# Side-chain replacements in a nanobody against a bacterial ACT domain-containing protein

The site on this bacterial ACT domain-containing protein mixes nonpolar side chains with charged and polar groups across helices, strands and loops. A binder must cover the former without stripping water from the latter and leaving them unpaired. All structures and binding effects described here are computed, not measured.

Target sequence: MRDIRVQREIIVRATNEIGSLAKVIRILSDMGLNLLSVVVRTEGSETSIHLITGSQSFVRDALRKADFVVEERDVLIVELPHYPGFLCRVSEALARKEIAIDELYATVAQEGRTGLVVLNCSDNERALQALRRHCH

Starting nanobody: QVKLEESGGGLVQAGGSLRLSCAASGRTSSIIAIGWFRQTPGKERELVAAIYSPRGKLHYADSVKGRFTISRDNAKSTVYLQMNSLKPEDTAVYYCAAPFYGSYNDYWGPGTQVTVSS

Here is the predicted structure of the unmutated complex.
């Protein structure tokens, strides 16, 4: 997996207020800031919005200035090749090292762009090393 | 592929003025925003002022509104921060930063020290 790398993910801790995602997206759109991936998670009464962007510090600051609680974490990203065996190879490689995949999501490919796979594992550093050995 | 270099920092008395410059070189046509951050020891960098392309929208931290002005000279690929009515709490290292479209990390300059004496 040639392009697997560590990426900082932005996490917006939203309340149960309806429209929090729309407000986040509007702020970014009004500033012309690029967004590569968005996932919304709700666990019980709490909602988090996970963002991958090319404008890390600018997005973080803009959202904090809008009074959102914003956190960051490291995740793994890789460009998604257009074949189903990729995810099988990833899951098997990590299972051999006893590394759990805690979170996985993907974007779809568009013209001129490959999709992205975002991974959060039980041990991202070990996962990175294991997956780099499978660059084919 | 973008290089940023700050200049214009220094020592100034409270109430004084400084003008910071950020020169961008390399693939500057891909810069979608450029701004000034500042950092004091032990704290995270905070955004001071930014220009967002293509609409040219300006943002300022509340603590500097009315005192600082950001401007851009596209012909020279240079962004300026005019800092007036400086206060001791403005003392920090000032960084120029730009997100690079198609990159997952921002570009940063090396920083310039601004020191405001009381």
């Amino acid at each position: 997996m040639r392009d697997i790398r560590v990426q900082r993910e932005i996490i917006v801790r939203a309340t149960n207020e309806i429209g929090s995602l729309a407000k986040v997206i509007r702020i970014l759109s009004d500033m012309g800031l690029n967004l590569l991936s968005v996932v919304v998670r709700t666990e019980g009464s709490e909602t988090s919005i996970h963002l991958i962007t090319g404008s890390q510090s600018f997005v973080r600051d803009a959202l904090r200035k809008a009074d959102f609680v914003v956190e960051e974490r490291d995740v793994l990203i890789v460009e998604l090749p257009h074949y189903p065996g990729f995810l099988c190879r990833v899951s098997e490689a990590l299972a051999r090292k006893e590394i759990a995949i805690d979170e996985l999501y993907a974007t779809v490919a568009q013209e001129g762009r490959t999709g992205l796979v975002v991974l959060n594992c039980s041990d991202n550093e070990r996962a990175l090393q294991a997956l780099r050995r499978h660059c084919h | 592929q973008v290089k940023l270099e700050e200049s214009g920092g220094g020592l100034v008395q409270a109430g004084g003025s400084l003008r910071l410059s950020c020169a961008a070189s390399g693939r500057t046509s891909s810069i979608i925003a450029i701004g000034w951050f500042r950092q004091t020891p032990g704290k995270e960098r905070e955004l001071v002022a930014a220009i967002y392309s293509p609409r040219g929208k300006l943002h300022y931290a509340d603590s500097v509104k009315g005192r600082f002005t950001i401007s851009r000279d596209n012909a020279k690929s240079t962004v300026y921060l005019q800092m007036n009515s400086l206060k001791p709490e403005d003392t920090a290292v000032y960084y120029c930063a730009a997100p690079f479209y198609g990159s997952y990390n921002d570009y940063w300059g090396p920083g310039t020290q601004v020191t405001v004496s009381s």

Numbering runs sequentially along each chain, not by an antibody scheme. Every replacement is in the nanobody, and each variant is built on and compared with the current lead, initially the starting design.

## 1. Tyr52Asn and His59Ile

In CDR2, Tyr52 rests against target Met31, Leu33 and Phe58, while His59 has no lasting contact. Together, these replacements are predicted to be detrimental to binding. No reliable binding geometry emerges. Asparagine probably covers the nonpolar patch poorly, although Ile59 may also contribute.

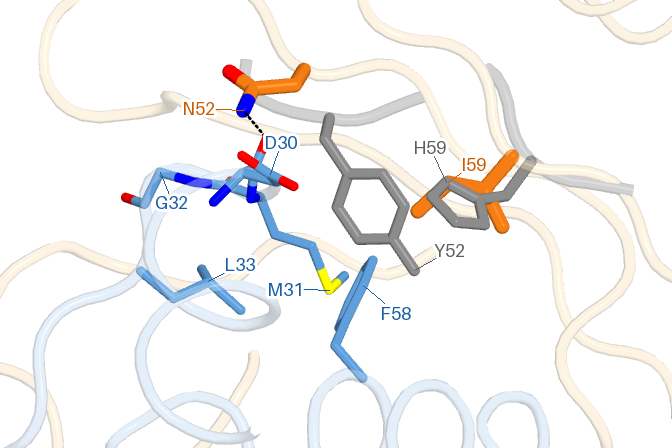
Tyr52Asn and His59Ile near target Met31, Leu33 and Phe58, with old side chains gray, new ones orange and target residues blue. The close-ups each come from a single predicted structure, whose polar contacts are dashed; the discussion ignores those that don't recur across predictions.

## 2. Tyr104Asp

Tyr104 in CDR3 lies against target Arg5, Gln7, Leu36, Ile52, Ile77 and Leu116, hydrogen bonding to Arg5 and, through its backbone, to Gln7. Of the two designs, the current lead is the better predicted binder. The variant cannot be placed with confidence. Despite the nearby arginine, a short carboxylate seems ill suited to a pocket lined with leucine and isoleucine.

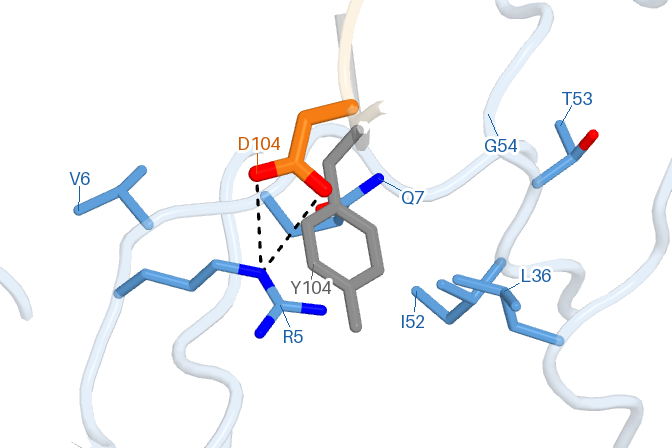
Tyr104Asp among target Arg5, Gln7, Leu36 and Ile52.

## 3. Asp106Ala

Asp106 in CDR3 touches target Ser55 and hydrogen bonds to Ser57 and the backbone of Gln56 and Ser57. Following this replacement, predicted binding is reduced, and the orientation becomes uncertain. These target residues begin a helix, where exposed backbone NH groups favor an acceptor, which a methyl group cannot supply.

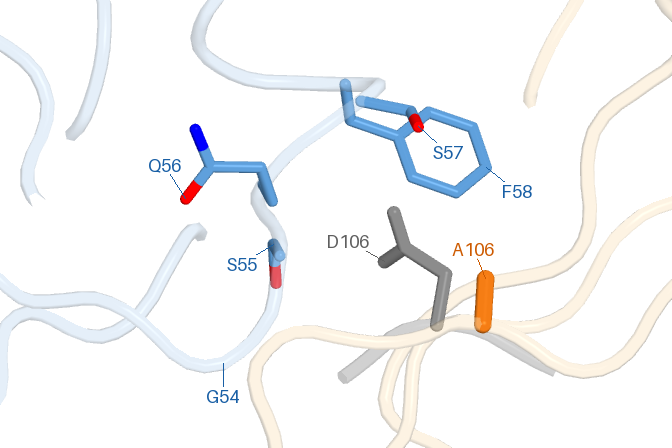
Asp106Ala beside target Ser55, Gln56, Ser57 and Phe58.

## 4. Tyr52His

This replacement alters only the ring covering target Met31, Leu33 and Phe58. It is predicted to be detrimental, leaving no well-defined complex. Histidine is aromatic but smaller and more polar than tyrosine, and probably matches the patch less well.

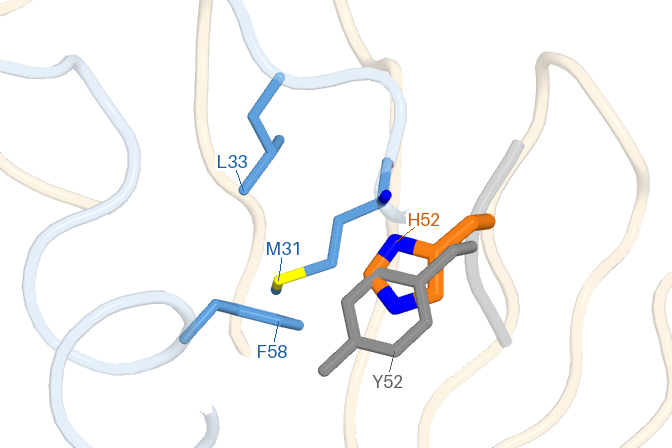
Tyr52His facing target Met31, Leu33 and Phe58.

## 5. Ser53Lys, Tyr104Arg and Asp106Ser

Ser53 in CDR2 grazes target Met31 and Gly32, Tyr104 fills the pocket, and Asp106 caps the helix. The comparison favors the current lead as the better predicted binder. The variant's placement is unresolved. Arg104 may be repelled by target Arg5, and Ser106 lacks the carboxylate, but the effects cannot be separated.

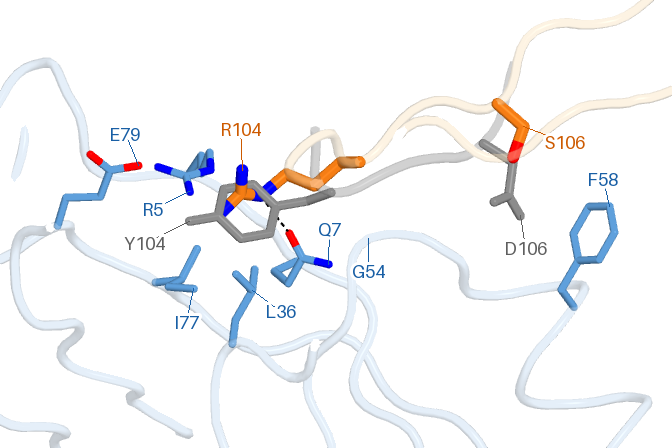
Tyr104Arg and Asp106Ser with target Arg5, Leu36, Phe58 and Ile77.

## 6. Tyr104Trp and Asp106Met

Tyr104 contacts the pocket around target Leu36, and Asp106 bonds to target Gln56 and Ser57. After both replacements, modelled binding is reduced, with no dependable arrangement of the chains. Methionine is a poor helix cap, which could suffice as an explanation, so tryptophan's own fit remains unknown.

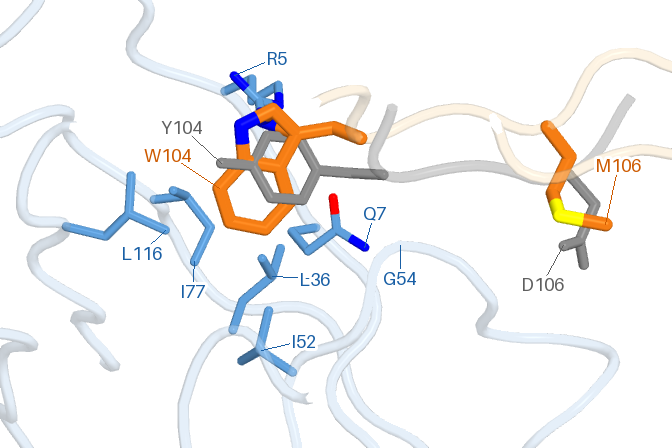
Tyr104Trp and Asp106Met with target Arg5, Leu36, Ile52 and Leu116.

## 7. Ala50Val, Ala97Gly and Pro99Val

Ala50 in CDR2 and Ala97 and Pro99 in CDR3 surround target Phe58, with Pro99 also touching target Ser55. This combination is predicted to harm binding. Its contacts cannot be assigned reliably. Branched valines may crowd the ring, while glycine removes packing surface.

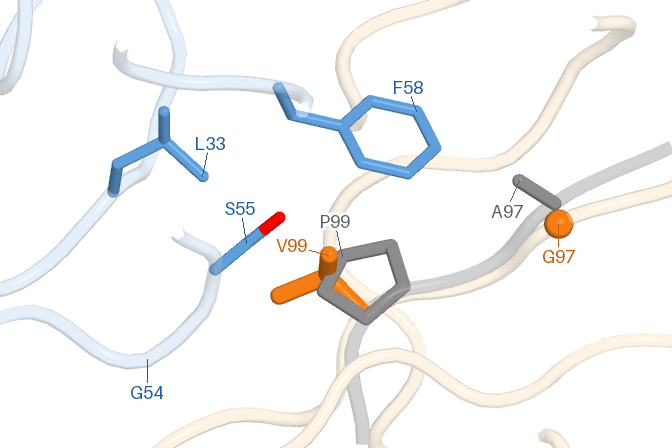
Pro99Val and Ala97Gly near target Leu33, Ser55 and Phe58.

## 8. Tyr52Met

Tyr52 is the nanobody's ring against target Met31, Leu33 and Phe58. Between the current lead and the methionine variant, the lead is expected to bind better. The variant finds no convincing position. Together with the histidine result, this suggests that the patch needs a broad, flat side chain, with hydrophobicity alone insufficient.

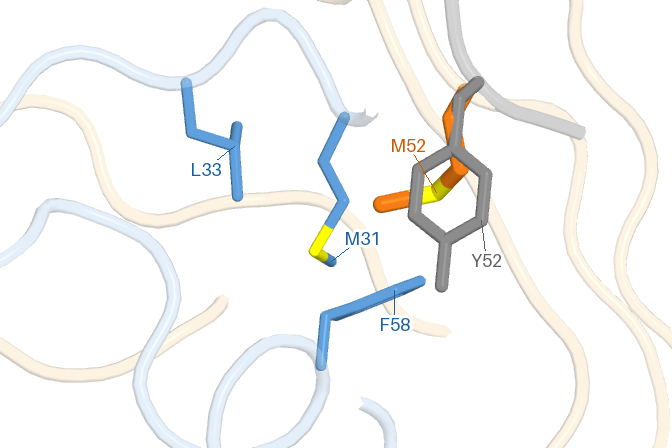
Tyr52Met against target Met31, Leu33 and Phe58.

## 9. Tyr104Glu

Tyr104 spans the pocket from target Arg5 to Ile77 and Leu116. With glutamate in its place, computed binding falls, and the complex is poorly defined. Greater reach than aspartate does not help, consistent with a penalty for burying charge here.

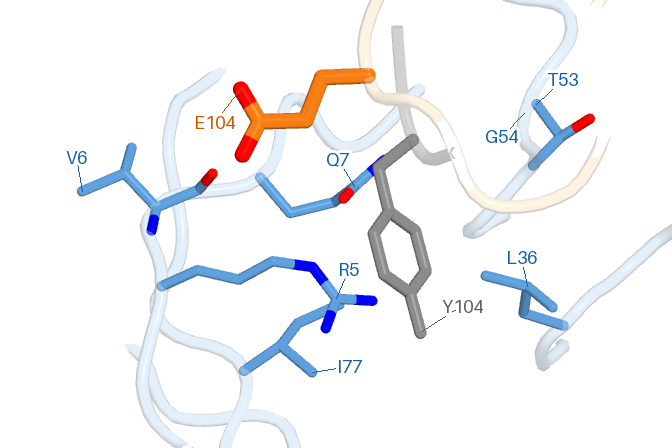
Tyr104Glu near target Arg5, Gln7, Leu36 and Ile77.

## 10. Pro54Arg and Ser103Ala

Pro54 in CDR2 makes no consistent contact, and Ser103 in CDR3 only brushes target Gly54. The pair is predicted to be beneficial for binding, and the variant becomes the current lead.

Arg54 hydrogen bonds to target Ser29, including its backbone, and lies against target Gly32, while neighboring Arg55 releases target Ser29 and Asp30. Ala103 lightly touches target Leu36 and Gly54. Nanobody Arg45, His59 and Asp106 gain contacts with target Arg60, Lys65 and Phe58, respectively. Arginine plausibly suits the free carbonyls at a helix end, but neither replacement is tested alone.

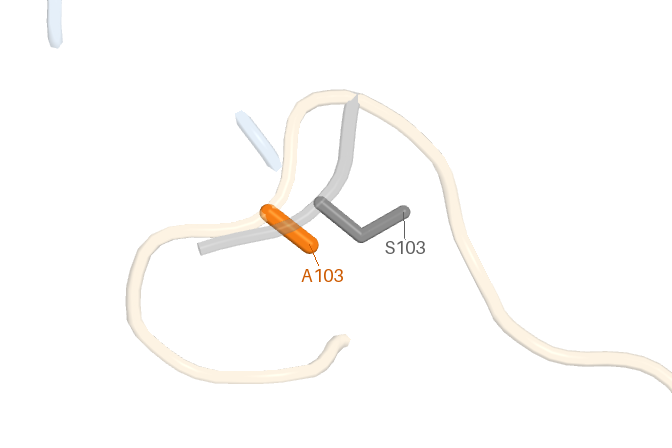
Ser103Ala, with no target residue close enough to be drawn.

## 11. Tyr101Thr and Gly102Phe

In CDR3, Tyr101 leans on target Asn34, which Gly102 scarcely reaches. Of the variant and the current lead, the lead is the stronger predicted binder. The variant has no trustworthy binding mode. The modest original contacts explain little, though phenylalanine might disfavor a loop shape that glycine allows.

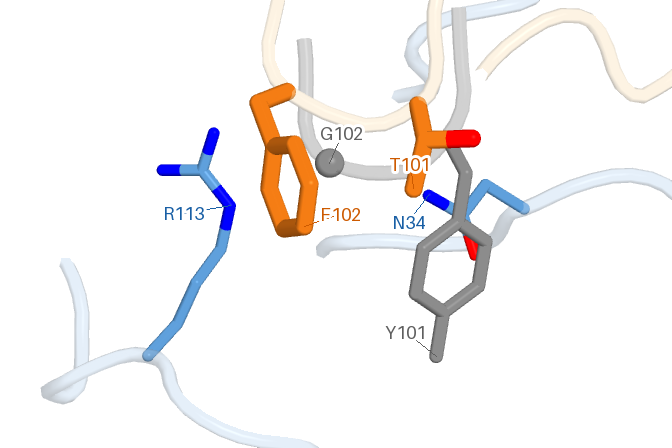
Gly102Phe and Tyr101Thr beside target Asn34 and Arg113.

## 12. His59Tyr, Tyr104Arg and Asp106Ser

His59 now touches target Lys65, Tyr104 occupies its pocket and bonds to target Glu79, and Asp106 bonds to target Ser57. Following these replacements, predicted binding is reduced, and the nanobody's position is indeterminate. The Arg104 and Ser106 shared with variant 5 are the likely cause, leaving Tyr59 unjudged.

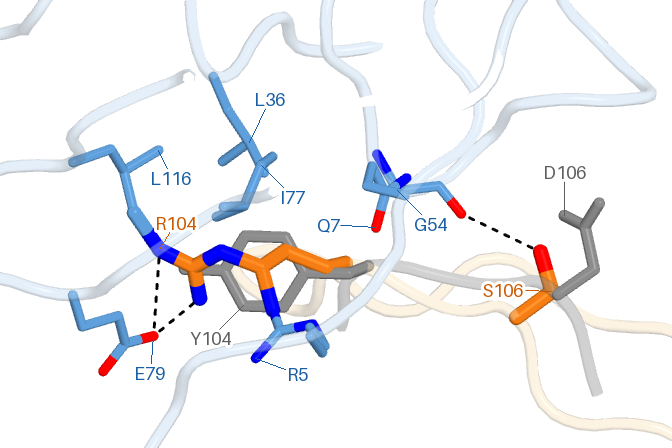
Tyr104Arg and Asp106Ser with target Arg5, Leu36, Glu79 and Leu116.

## 13. Asp106Glu

Asp106 touches target Ser55 and Phe58 and hydrogen bonds to Ser57 and its backbone. Applied to this lead, the replacement is predicted to be strongly beneficial, and it is carried forward.

Glu106 lies along target Ser55 through Phe58, bonding to the backbone of Gln56, Ser57 and Phe58 while retaining the Ser57 side-chain bond. The extra methylene probably lets the carboxylate cap the helix more completely. Nanobody Ile32, Phe100 and Tyr104 also gain contacts with target Leu33, Asn34 and Glu79, respectively, while Arg45 loses its bond to target Arg60.

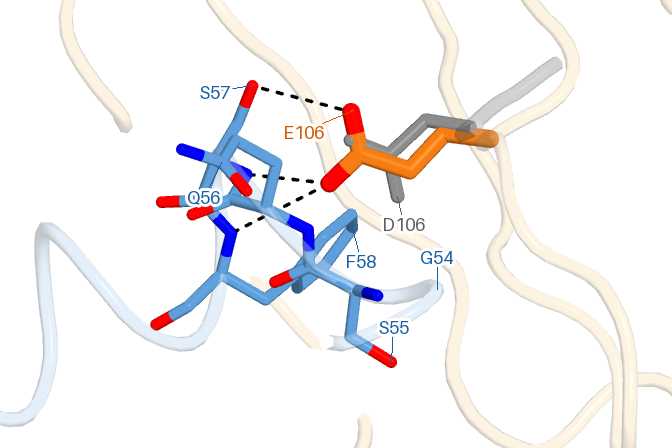
Asp106Glu alongside target Ser55, Gln56, Ser57 and Phe58.

## 14. Arg55Gly

Arg55 in CDR2 has no persistent target contact in the current lead. Neither design is clearly the better predicted binder, so the lead is retained. Gly55 also makes no regular contact, while Arg54 picks up target Met31 and the Ser29 backbone. The side chain at 55 appears dispensable in this setting.

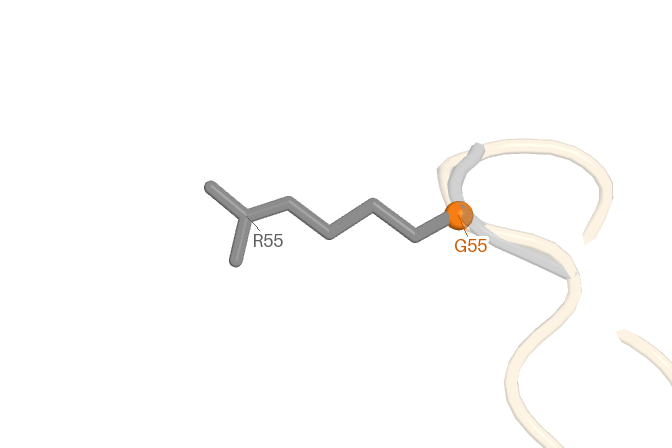
Arg55Gly, with no target residue within drawing range.

## 15. Ala50Trp, Ala97Leu and Tyr104Asn

Both alanines abut target Phe58, and Tyr104 packs into the pocket, bonding to target Gln7 and Glu79. After these replacements, predicted binding drops sharply, and no credible complex forms. The larger residues probably take the space that Phe58 needs while asparagine underfills the pocket, though their individual shares are unknown.

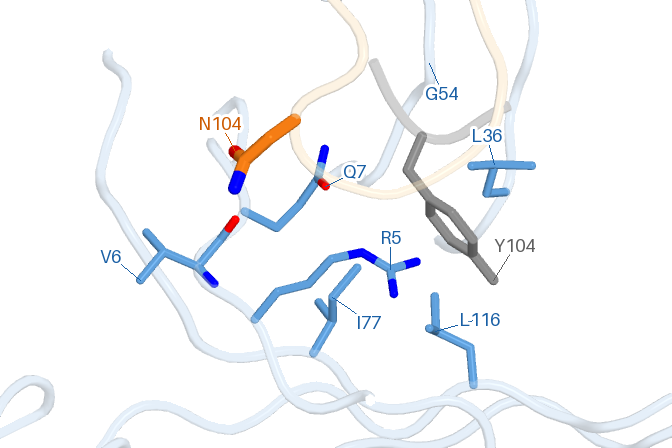
Tyr104Asn, with the variant laid onto the earlier design's pose, near target Arg5, Leu36, Ile77 and Leu116.

## 16. Pro99Ala, Phe100Ala and Tyr101Glu

In CDR3, Pro99 touches target Ser55 and Phe58, the Phe100 backbone bonds to target Asn34, and Tyr101 skims that asparagine. The set is predicted to benefit binding and becomes the current lead.

Ala99 preserves the proline's contacts, while Ala100 and Glu101 make only glancing contact with target Asn34. Nanobody Leu47 reaches target Phe58, Arg54 bonds to the target Gly32 backbone, and Arg45 regains target Arg60. The new side chains do not themselves explain the gain, which may reflect better seating of a less bulky loop.

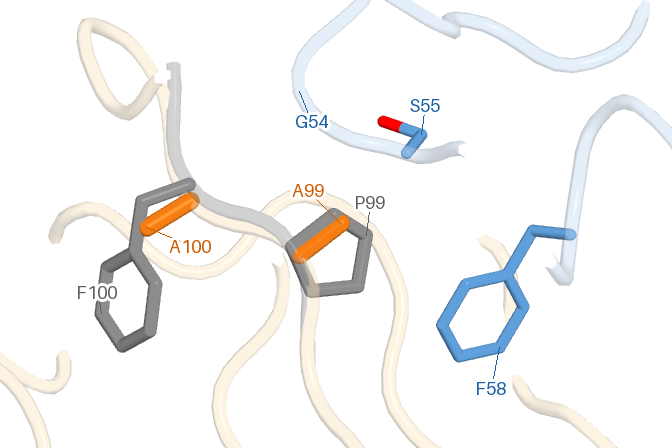
Pro99Ala and Phe100Ala near target Gly54, Ser55 and Phe58.

## 17. Ala33Ile, Arg54Leu and Asn105Asp

Ala33 in CDR1 touches target Phe58, Arg54 bonds to target Gly32 and Asn34, and Asn105 in CDR3 bonds to target Gln56. Predicted binding is about the same for variant and lead, so the lead stays.

Ile33 extends to target Met31 and Leu33, Leu54 keeps only packing against target Gly32, and Asp105 preserves the Gln56 bond. Elsewhere, nanobody His59 and Glu106 gain hydrogen bonds, while Glu44 and Arg45 lose their bonds to target Arg60. Gains and losses may cancel.

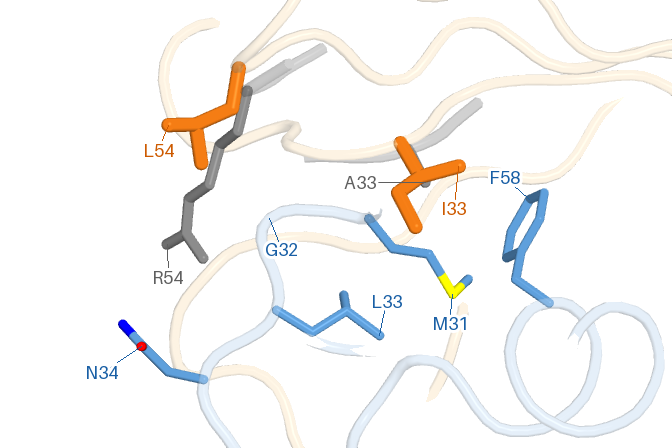
Ala33Ile and Arg54Leu near target Met31, Gly32, Leu33, Asn34 and Phe58.

## 18. Lys57Gln, Tyr104Leu and Asn105Gly

Lys57 in CDR2 bonds to the target Asp30 backbone, Tyr104 fills the pocket and bonds to target Gln7, Gln56 and Glu79, and Asn105 bonds to target Gln56. Following these replacements, predicted binding is essentially unaltered, and the lead is kept.

Gln57 maintains the Asp30 bond, while Gly105 only grazes target Gly54. Leu104 contacts target Arg5 and Leu116 and retains its backbone bond to Gln7. In this background, a nonpolar side chain apparently suffices without tyrosine's ring or hydroxyl.

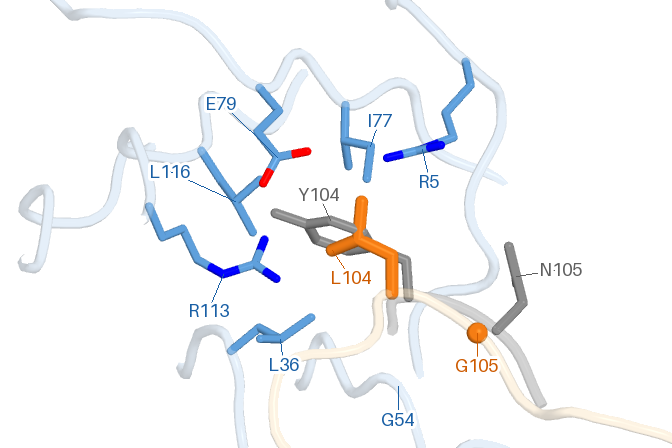
Tyr104Leu and Asn105Gly with target Arg5, Leu36, Glu79 and Leu116.

## Final design and requirements of the site

The best design overall is variant 16, which carries Pro54Arg, Pro99Ala, Phe100Ala, Tyr101Glu, Ser103Ala and Asp106Glu. It is predicted to bind far better than the starting nanobody, with moderate confidence in the modelled interface.

Final sequence: QVKLEESGGGLVQAGGSLRLSCAASGRTSSIIAIGWFRQTPGKERELVAAIYSRRGKLHYADSVKGRFTISRDNAKSTVYLQMNSLKPEDTAVYYCAAAAEGAYNEYWGPGTQVTVSS

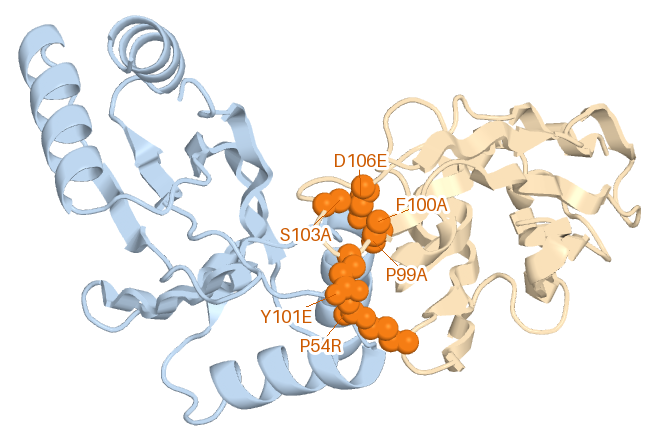
The whole final complex, with the target pale blue, the nanobody pale orange and side chains that differ from the start shown as orange spheres.

The predictions favor a carboxylate at nanobody position 106 to cap the target helix at Gln56 to Phe58, with glutamate much preferred to aspartate. They favor tyrosine at 52 over target Met31, Leu33 and Phe58, and alanines at 50, 97 and 99, which enclose target Phe58 alongside framework Phe37 and Leu47. At 104, they favor a sizeable, largely nonpolar residue, with tyrosine retained and leucine tolerated in combination.

The periphery seems more forgiving. Arg54 accompanies one improvement, yet positions 33, 54, 55, 57 and 105 all accept changes, mostly in combination, with little predicted effect. The predictions argue against charge at 104, loss of the carboxylate at 106, smaller or flexible substitutes for Tyr52 and, less certainly, added bulk at 50 and 97.